# A helical minibinder against an OmpR family regulator

The target is a DNA-binding response regulator of the OmpR family, and the sequence used here may cover just one domain. The binding site spans a largely hydrophobic helix face, an acidic patch at one end of that helix, and a neighbouring proline-containing loop that runs into another helix.

Target sequence: MSITENAGSMNSELFTDLKQSTPAYPLSPKTILFVDDDEDIRALTKTFLEHEGYSVFCCGDAERAGHVFRSASRIDLLITDFYMPKTSGMDLALELRQQNPRLPILLISGGFVWGDNLKRLLGEGWRFLGKPFALPELLATVHAILGGGAMQAIA

Starting binder, 63 residues: MSPARRRELEDLAARAREARAEYARKVREAAGGASPQTIRDWEKETIKEEGALDLTISLAENQ

Modelled complex:
Amino acid sequence: MSITENAGSMNSELFTDLKQSTPAYPLSPKTILFVDDDEDIRALTKTFLEHEGYSVFCCGDAERAGHVFRSASRIDLLITDFYMPKTSGMDLALELRQQNPRLPILLISGGFVWGDNLKRLLGEGWRFLGKPFALPELLATVHAILGGGAMQAIA
Amino acid sequence: MSPARRRELEDLAARAREARAEYARKVREAAGGASPQTIRDWEKETIKEEGALDLTISLAENQ
């Protein structure tokens, strides 16, 4: 009832309703689809990236990731484990790139090292990150791929 | 930073350092002989232990 004060004034619910941060034109978070079969890694990574301002969808396998990609209004980056049961992250990335040829891809893998031949075959928009990765290393890679901050204008 | 928060960070940092060192030791000792699933398990553990530290630091930076 009473206004705690708040930057406020009396009863002016209208003033408190406008405390949202609003830029000069609408901005929304850049959206990341993160695919990894480990539940704890998904939760950890999602929380970290969201704290940095990104919007994150997490999926445990390629089938669900494909569904999310088709259902979401926008996916700005696919991050996926390279090796996953049934459908690999590489196969997922190729599938989604057929649907959106400009989709940036970050493939994560341990063990096998990415050779210059693979990078040349895949071309623009493909990046690689080794396992085990550190979250700041992942974030720096995401920043390099997406550029600017985590927010973008609504089209 | 409170003494309790500092101890928490010190504990997490110790675990992160140990996890990375243990990963390196296990890979070295296996000399290419570990199964892919075993290596993936070692990678996951390392990511989780380092990630706990990194996330805690990131969340604390809002203070």

All structures and outcomes here come from computational prediction, and none has been measured.

The binder leans mostly on its second helix. Binder K44 and K48 face the acidic patch, target D37, D38 and D40, while binder I47 sits between target I41 and the loop residues K131, P132 and F133. Further along, binder D54 rests against target L135 and P136, and binder L55, S58, L59 and N62 follow the target helix from L44 to H51. The binder's first helix adds R20 and Y23, both at target P132.

Each step makes one mutation in the current lead, initially the starting design, and is compared with that lead.

## The second helix and its surroundings

Step 1, R40S, ranks far lower. Binder R40 lies early in helix 2 and only grazes target Y83, yet with serine there the binder cannot be placed reliably. So slight a contact does not explain so large an effect.

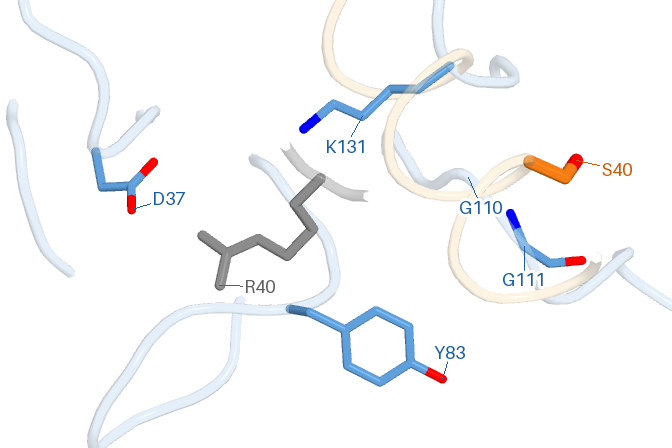
R40S laid onto the earlier pose, with the old side chain gray, the new one orange, and target D37, Y83, G110, G111 and K131 blue. These views use one predicted model apiece and draw its polar contacts as dashes; the discussion ignores those that don't recur across predictions.

In step 2, G51I gives a large predicted loss. Binder G51, in the middle of the binding face of helix 2, makes only faint contact with target L44 and L135, and the isoleucine variant has no dependable binding mode. Those leucines might seem to invite a hydrophobic partner, but glycine often marks a point of very close approach between helices. A branched side chain probably does not fit.

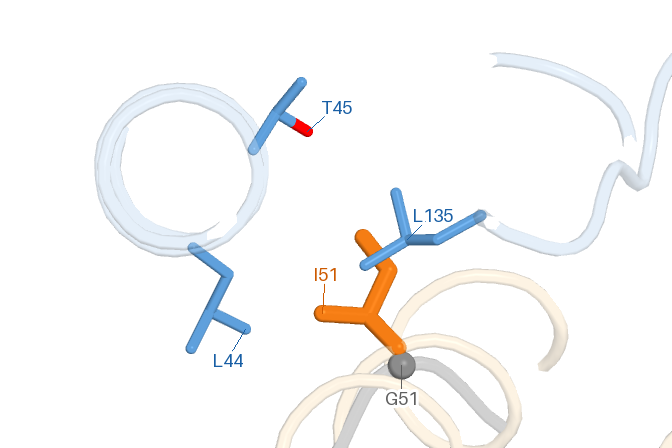
G51I beside target L44, T45 and L135.

Step 3, K44N, is predicted to be neutral. Binder K44 forms a salt bridge with target D37 and lies against D38 and I41. Asparagine keeps the contact with target I41 and hydrogen-bonds to target K131, while binder S58 picks up a hydrogen bond to target E52. The new polar contacts may offset the lost salt bridge. With nothing gained overall, the current lead keeps its lysine.

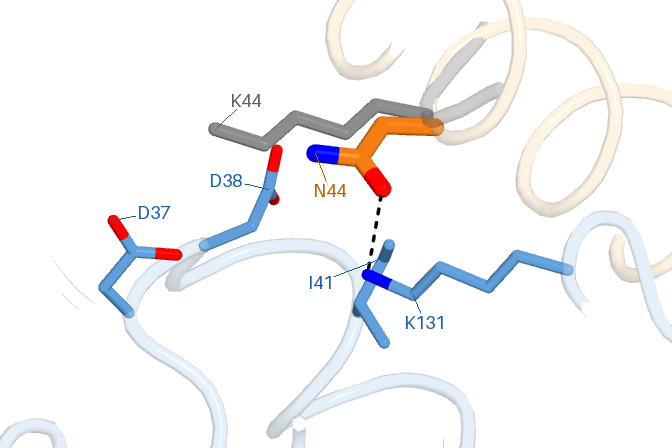
K44N among target D37, D38, I41 and K131.

R20V, in step 4, is predicted to be strongly deleterious. Binder R20 reaches over from helix 1 to rest on target P132 and hydrogen-bond to its backbone. Valine is much shorter and has no side-chain donor, which plausibly explains why no convincing complex emerges.

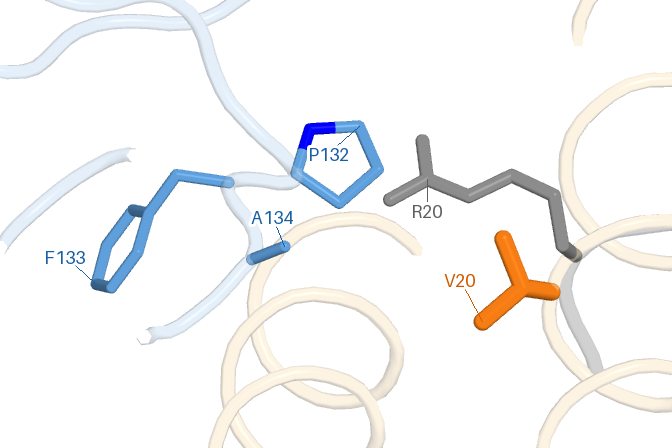
R20V laid onto the earlier pose, near target P132, F133 and A134.

Step 5 makes R40F, which ranks far below the current lead. Arginine's glancing contact with target Y83 gives way to an uncertain placement of the whole binder. An aromatic ring could in principle pack against a tyrosine, but restoring bulk here does not appear to replace what arginine supplies.

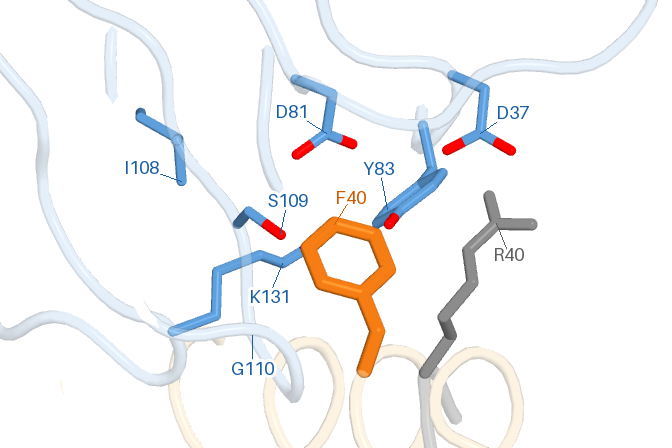
R40F laid onto the earlier pose, with target residues including D37, D81, Y83 and K131.

With L53E in step 6, there is a large predicted loss. Binder L53, on helix 2, has no consistent contact with the target, and the glutamate variant has no well-defined bound position. Interface contacts offer no explanation. The leucine may help hold the binder's own helices together, a job that a charged side chain would do poorly.

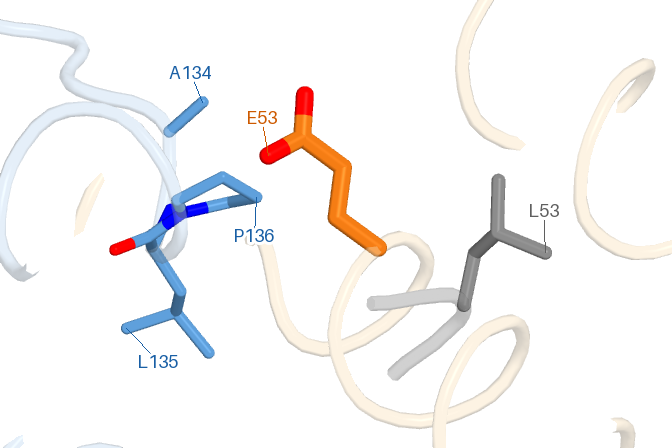
L53E laid onto the earlier pose, with target A134, L135 and P136.

Step 7, R40L, ranks much lower. The light touch on target Y83 is again replaced by an unreliable complex. Small polar, aromatic and aliphatic replacements have now all fared badly, which suggests that arginine's charge or long polar reach matters. Attraction to nearby target D37 is one possibility, though no such salt bridge is seen.

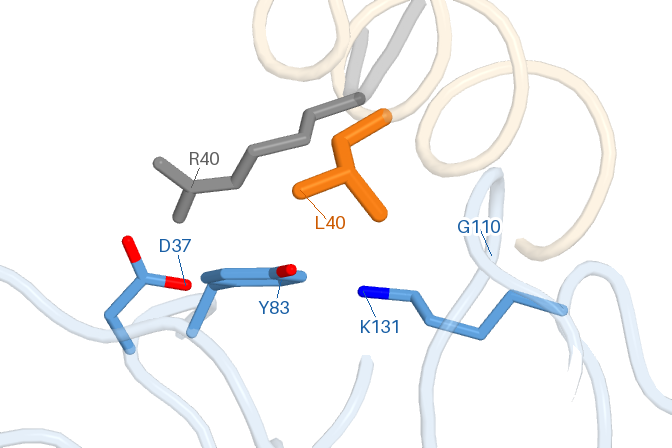
R40L laid onto the earlier pose, near target D37, Y83, G110 and K131.

## Along the target helix, from D40 to E52

In step 8, K48I ranks higher and becomes the current lead. Binder K48 forms salt bridges with target D38 and D40 and lies against D40 and I41. Isoleucine gives up the bridges, keeps the packing and extends it to target L44. Meanwhile binder K44 trades its salt bridge with target D37 for bridges with D38 and D40.

Binder position 48 sits where the acidic patch meets the hydrophobic face. The likely benefit is that isoleucine covers more of the nonpolar surface while a neighbouring lysine takes over the charged partners.

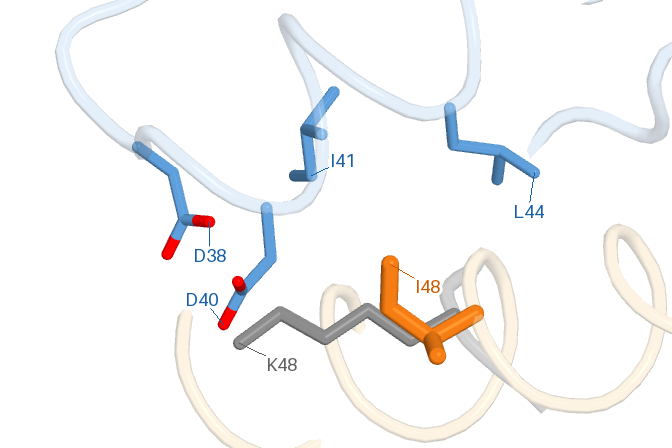
K48I against target D38, D40, I41 and L44.

Step 9 adds S58Y to the K48I design, for a predicted loss. Binder S58, near the end of helix 2, touches target F48 and hydrogen-bonds to target E52, with a backbone hydrogen bond to target H51. Tyrosine lies against these same residues and keeps the bond to E52, but the bond to H51 is gone and binder I48 loses target L44. The ring may be levering the helix away from its preferred seat.

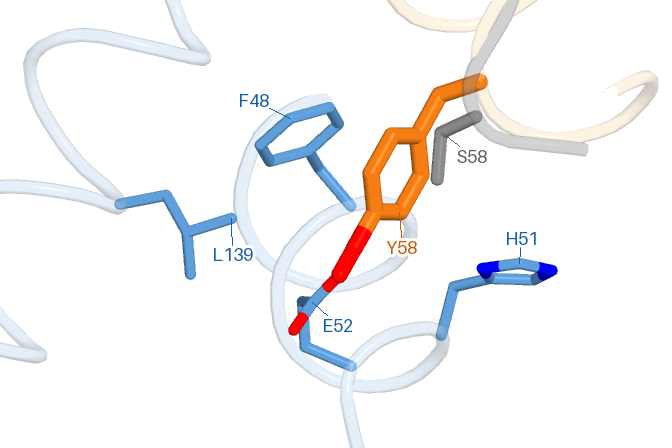
S58Y beside target F48, H51, E52 and L139.

## Around the target's P132 loop and the helix that follows

E43D, in step 10, is predicted to be strongly deleterious. Binder E43, on helix 2, lies along target K131 and P132. Aspartate merely brushes target G110, and the binder shifts on the target. Since the charge is unchanged, the side chain's reach seems to be what counts, down to a single methylene.

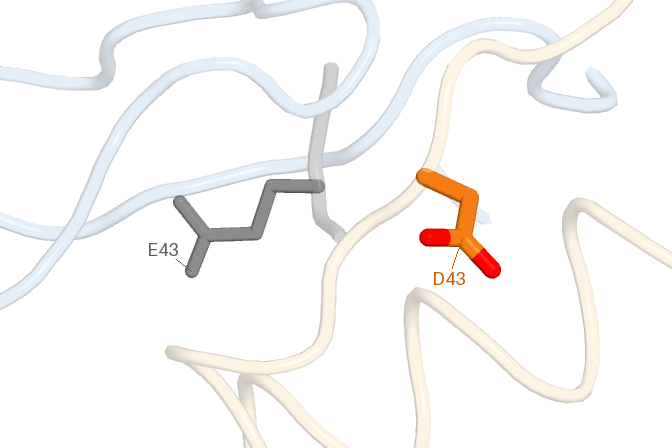
E43D with the old binder laid onto the new pose and no target residue close enough to be drawn.

Step 11, R20W, ranks far lower. Tryptophan makes contact with target P132 and F133 but lacks arginine's hydrogen bond to the P132 backbone. The binder also moves, and its E43 loses contact with target P132. Added surface apparently cannot stand in for a polar interaction that may fix helix 1 over the loop.

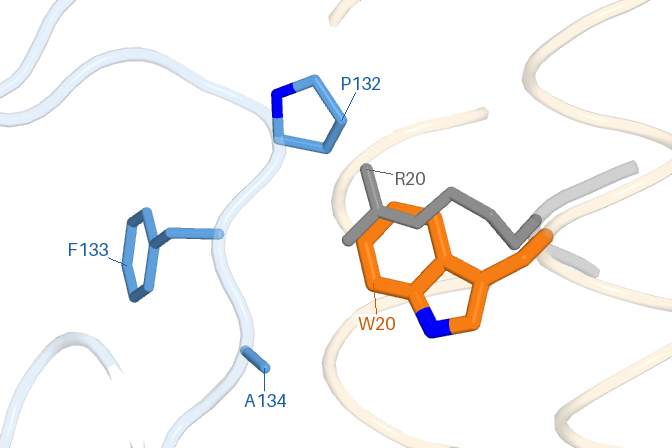
R20W next to target P132, F133 and A134.

In step 12, E50D produces a large predicted loss. Binder E50, midway along helix 2, skims target F133 and A134, whereas aspartate skims only A134. Binder E43 also loses target P132. The shorter side chain may hold its charge in a less comfortable place, and aspartate is a poorer helix former, but these modest contact changes do not account for the size of the drop.

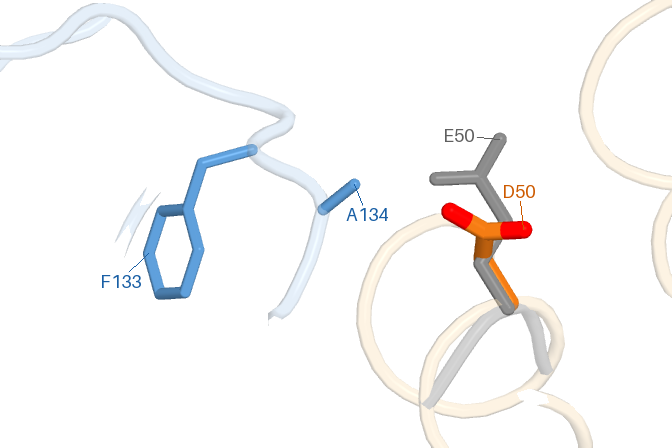
E50D near target F133 and A134.

Step 13 introduces D54F, which ranks lower. Binder D54 rests on target L135 and P136, and phenylalanine has exactly the same partners. Although both are nonpolar, the larger hydrophobic side chain reaches nothing new. The contacts leave the reason for the loss open.

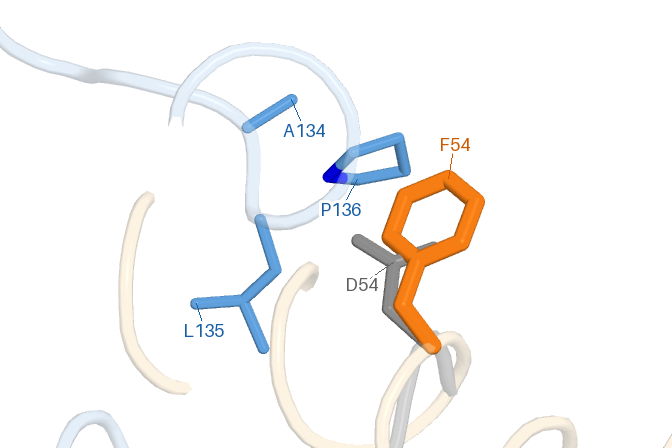
D54F beside target A134, L135 and P136.

For R20F in step 14, the predicted loss is large. Arginine's packing and hydrogen bond at target P132 give way to a complex with no trustworthy orientation. Valine, tryptophan and phenylalanine differ widely in size, but all lack the flexible, positively charged donor that this position seems to need.

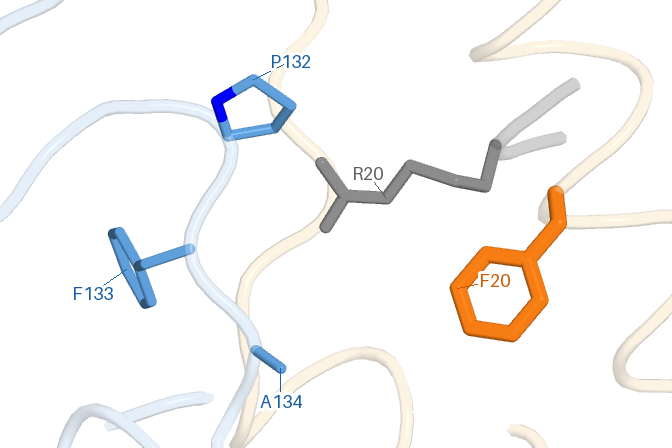
R20F laid onto the earlier pose, with target P132, F133 and A134.

Step 15, D54Y, is predicted to be deleterious. Like aspartate and phenylalanine, tyrosine contacts target L135 and P136, and its hydroxyl finds no hydrogen bond to the target. These target residues begin a helix, where a small acidic side chain can be electrostatically favorable. That could explain why both aromatics rank below aspartate, though the contacts do not establish it.

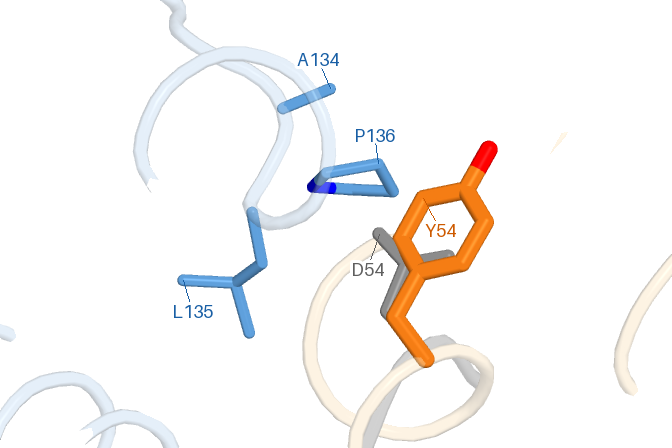
D54Y beside target A134, L135 and P136.

## The middle of the second helix

In step 16, I47Y ranks about level with the current lead. Binder I47 contacts target I41, K131, P132 and F133. Tyrosine keeps target I41 and F133, exchanges K131 and P132 for L44 and L135, and hydrogen-bonds to target T45. Binder E43 loses target P132 as well. There is evidently room for a ring in the model, but contacts gained on the helices seem to balance those given up on the loop, and isoleucine stays.

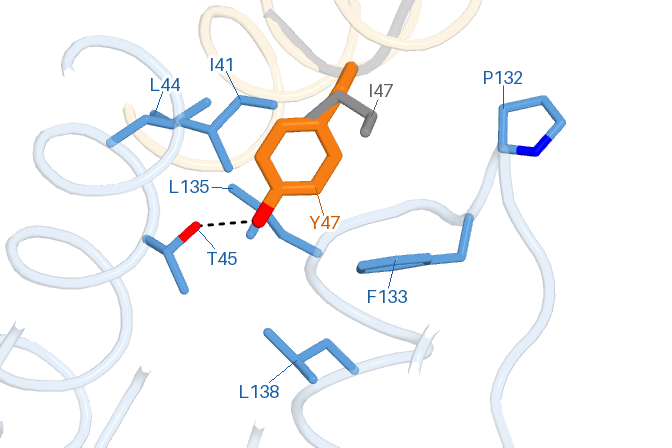
I47Y among target I41, L44, T45, P132, F133, L135 and L138.

K44E, in step 17, ranks far lower. In the current lead, binder K44 lies against target D38, D40 and I41 and forms salt bridges with both aspartates. With glutamate there is no credible bound arrangement, most likely because a negative charge now faces the acidic patch. Neutral asparagine is tolerated in step 3, but that design still has binder K48, so repulsion and the loss of the remaining lysine at this patch may both contribute.

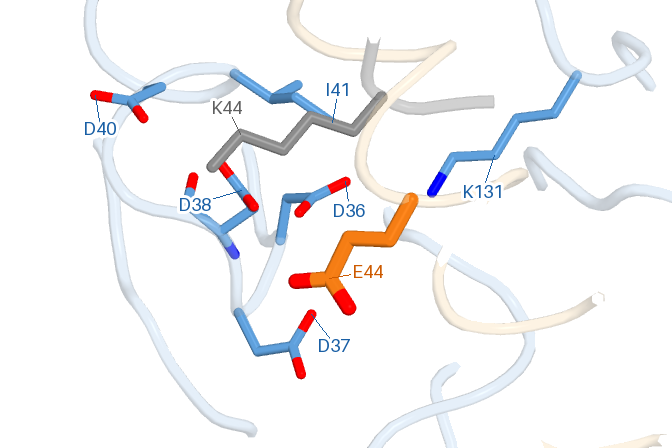
K44E laid onto the earlier pose, facing target D36, D37, D38, D40, I41 and K131.

Step 18, G51A, is a predicted loss. Where glycine hardly meets target L44 and L135, alanine packs against both, and binder L55 gains contact with target L135. Binder I48, however, loses target D40. Even a methyl group may alter how the helix sits. Together with the much larger loss for isoleucine, this points to a tight limit on size.

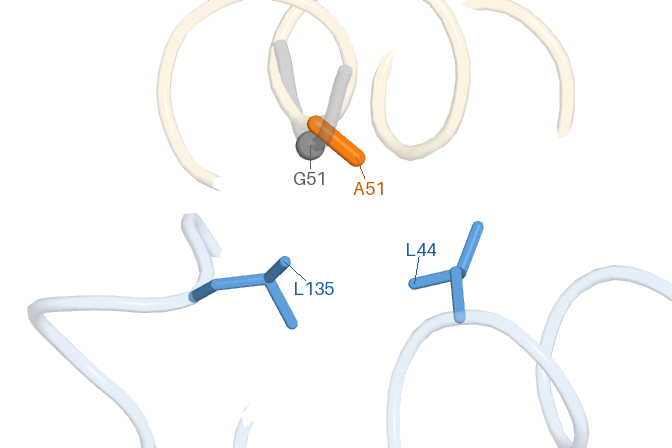
G51A against target L44 and L135.

In step 19, E50M is predicted to be beneficial and is carried forward. Where glutamate only skims target F133 and A134, methionine settles against P132, F133 and A134. A long, flexible, uncharged side chain plausibly suits this nonpolar stretch of loop, which also fits the poor showing of the short, charged aspartate.

The surrounding contacts adjust too. Binder R20 gains a salt bridge with target E137, binder K44 gains one with target D37 while losing that with D38, and binder R20 and E43 no longer pack against target P132. The predicted gain may therefore reflect this rearrangement as well as the methionine's own contacts.

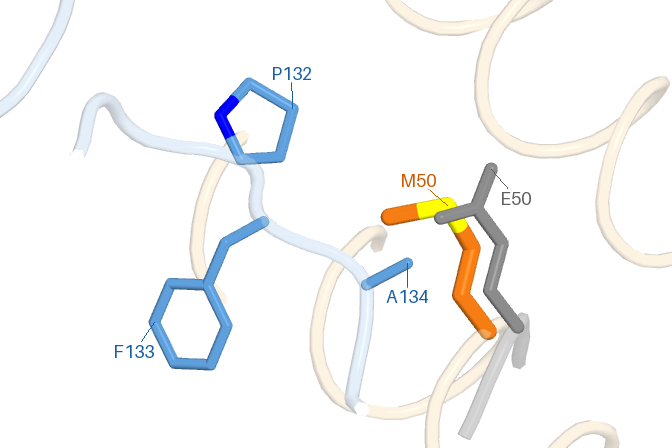
E50M alongside target P132, F133 and A134.

## The interface as a whole

The best design of the run carries K48I and E50M. It ranks higher than the starting design, and its interface is predicted with confidence.

Final sequence: MSPARRRELEDLAARAREARAEYARKVREAAGGASPQTIRDWEKETIIEMGALDLTISLAENQ

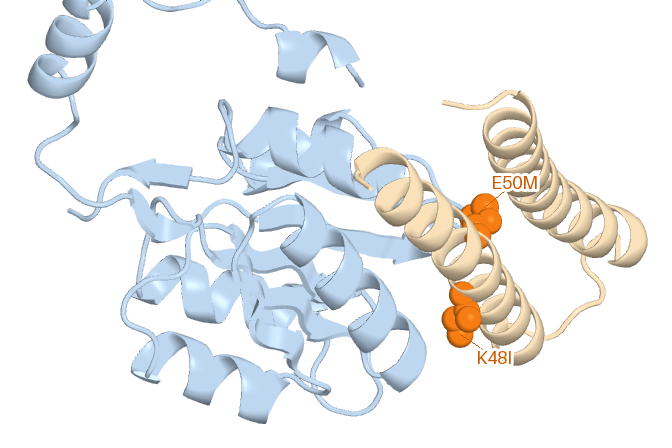
The whole final complex, with the target pale blue, the binder pale orange, and the side chains changed by K48I and E50M as orange spheres.

The predictions favor a binder helix with a hydrophobic centre. Binder I47 spans target I41 and the P132 loop, binder I48 reaches target L44, and binder M50 covers target P132 to A134. Tyrosine is tolerated at binder position 47 without a gain, while position 51 does best as glycine, presumably to let the helix lie close. Binder Y23 and T46 at target P132, and binder L55, L59 and N62 along target T47, F48 and H51, complete the modelled interface, though no step tests them.

Around that centre, the predictions favor particular polar side chains on the binder. They prefer arginine at 20, where it engages the target's P132 backbone and E137, and the full length of glutamate at 43, beside target K131. Lysine at 44 suits the acidic patch, with asparagine an even trade in the starting background. Binder R40 and L53 are also best kept, despite having little or no direct contact with the target.

The binder changes to avoid, by these predictions, are a negative charge at 44 or 53, shortening to aspartate at 43 or 50, hydrophobic replacements at 20 or 40, serine at 40, added bulk at 51, and aromatic rings at 54 or 58. Extra hydrophobic surface brings a predicted gain at 48 and 50, where an aliphatic or thioether side chain replaces a charged one and reaches adjacent nonpolar surface on the target.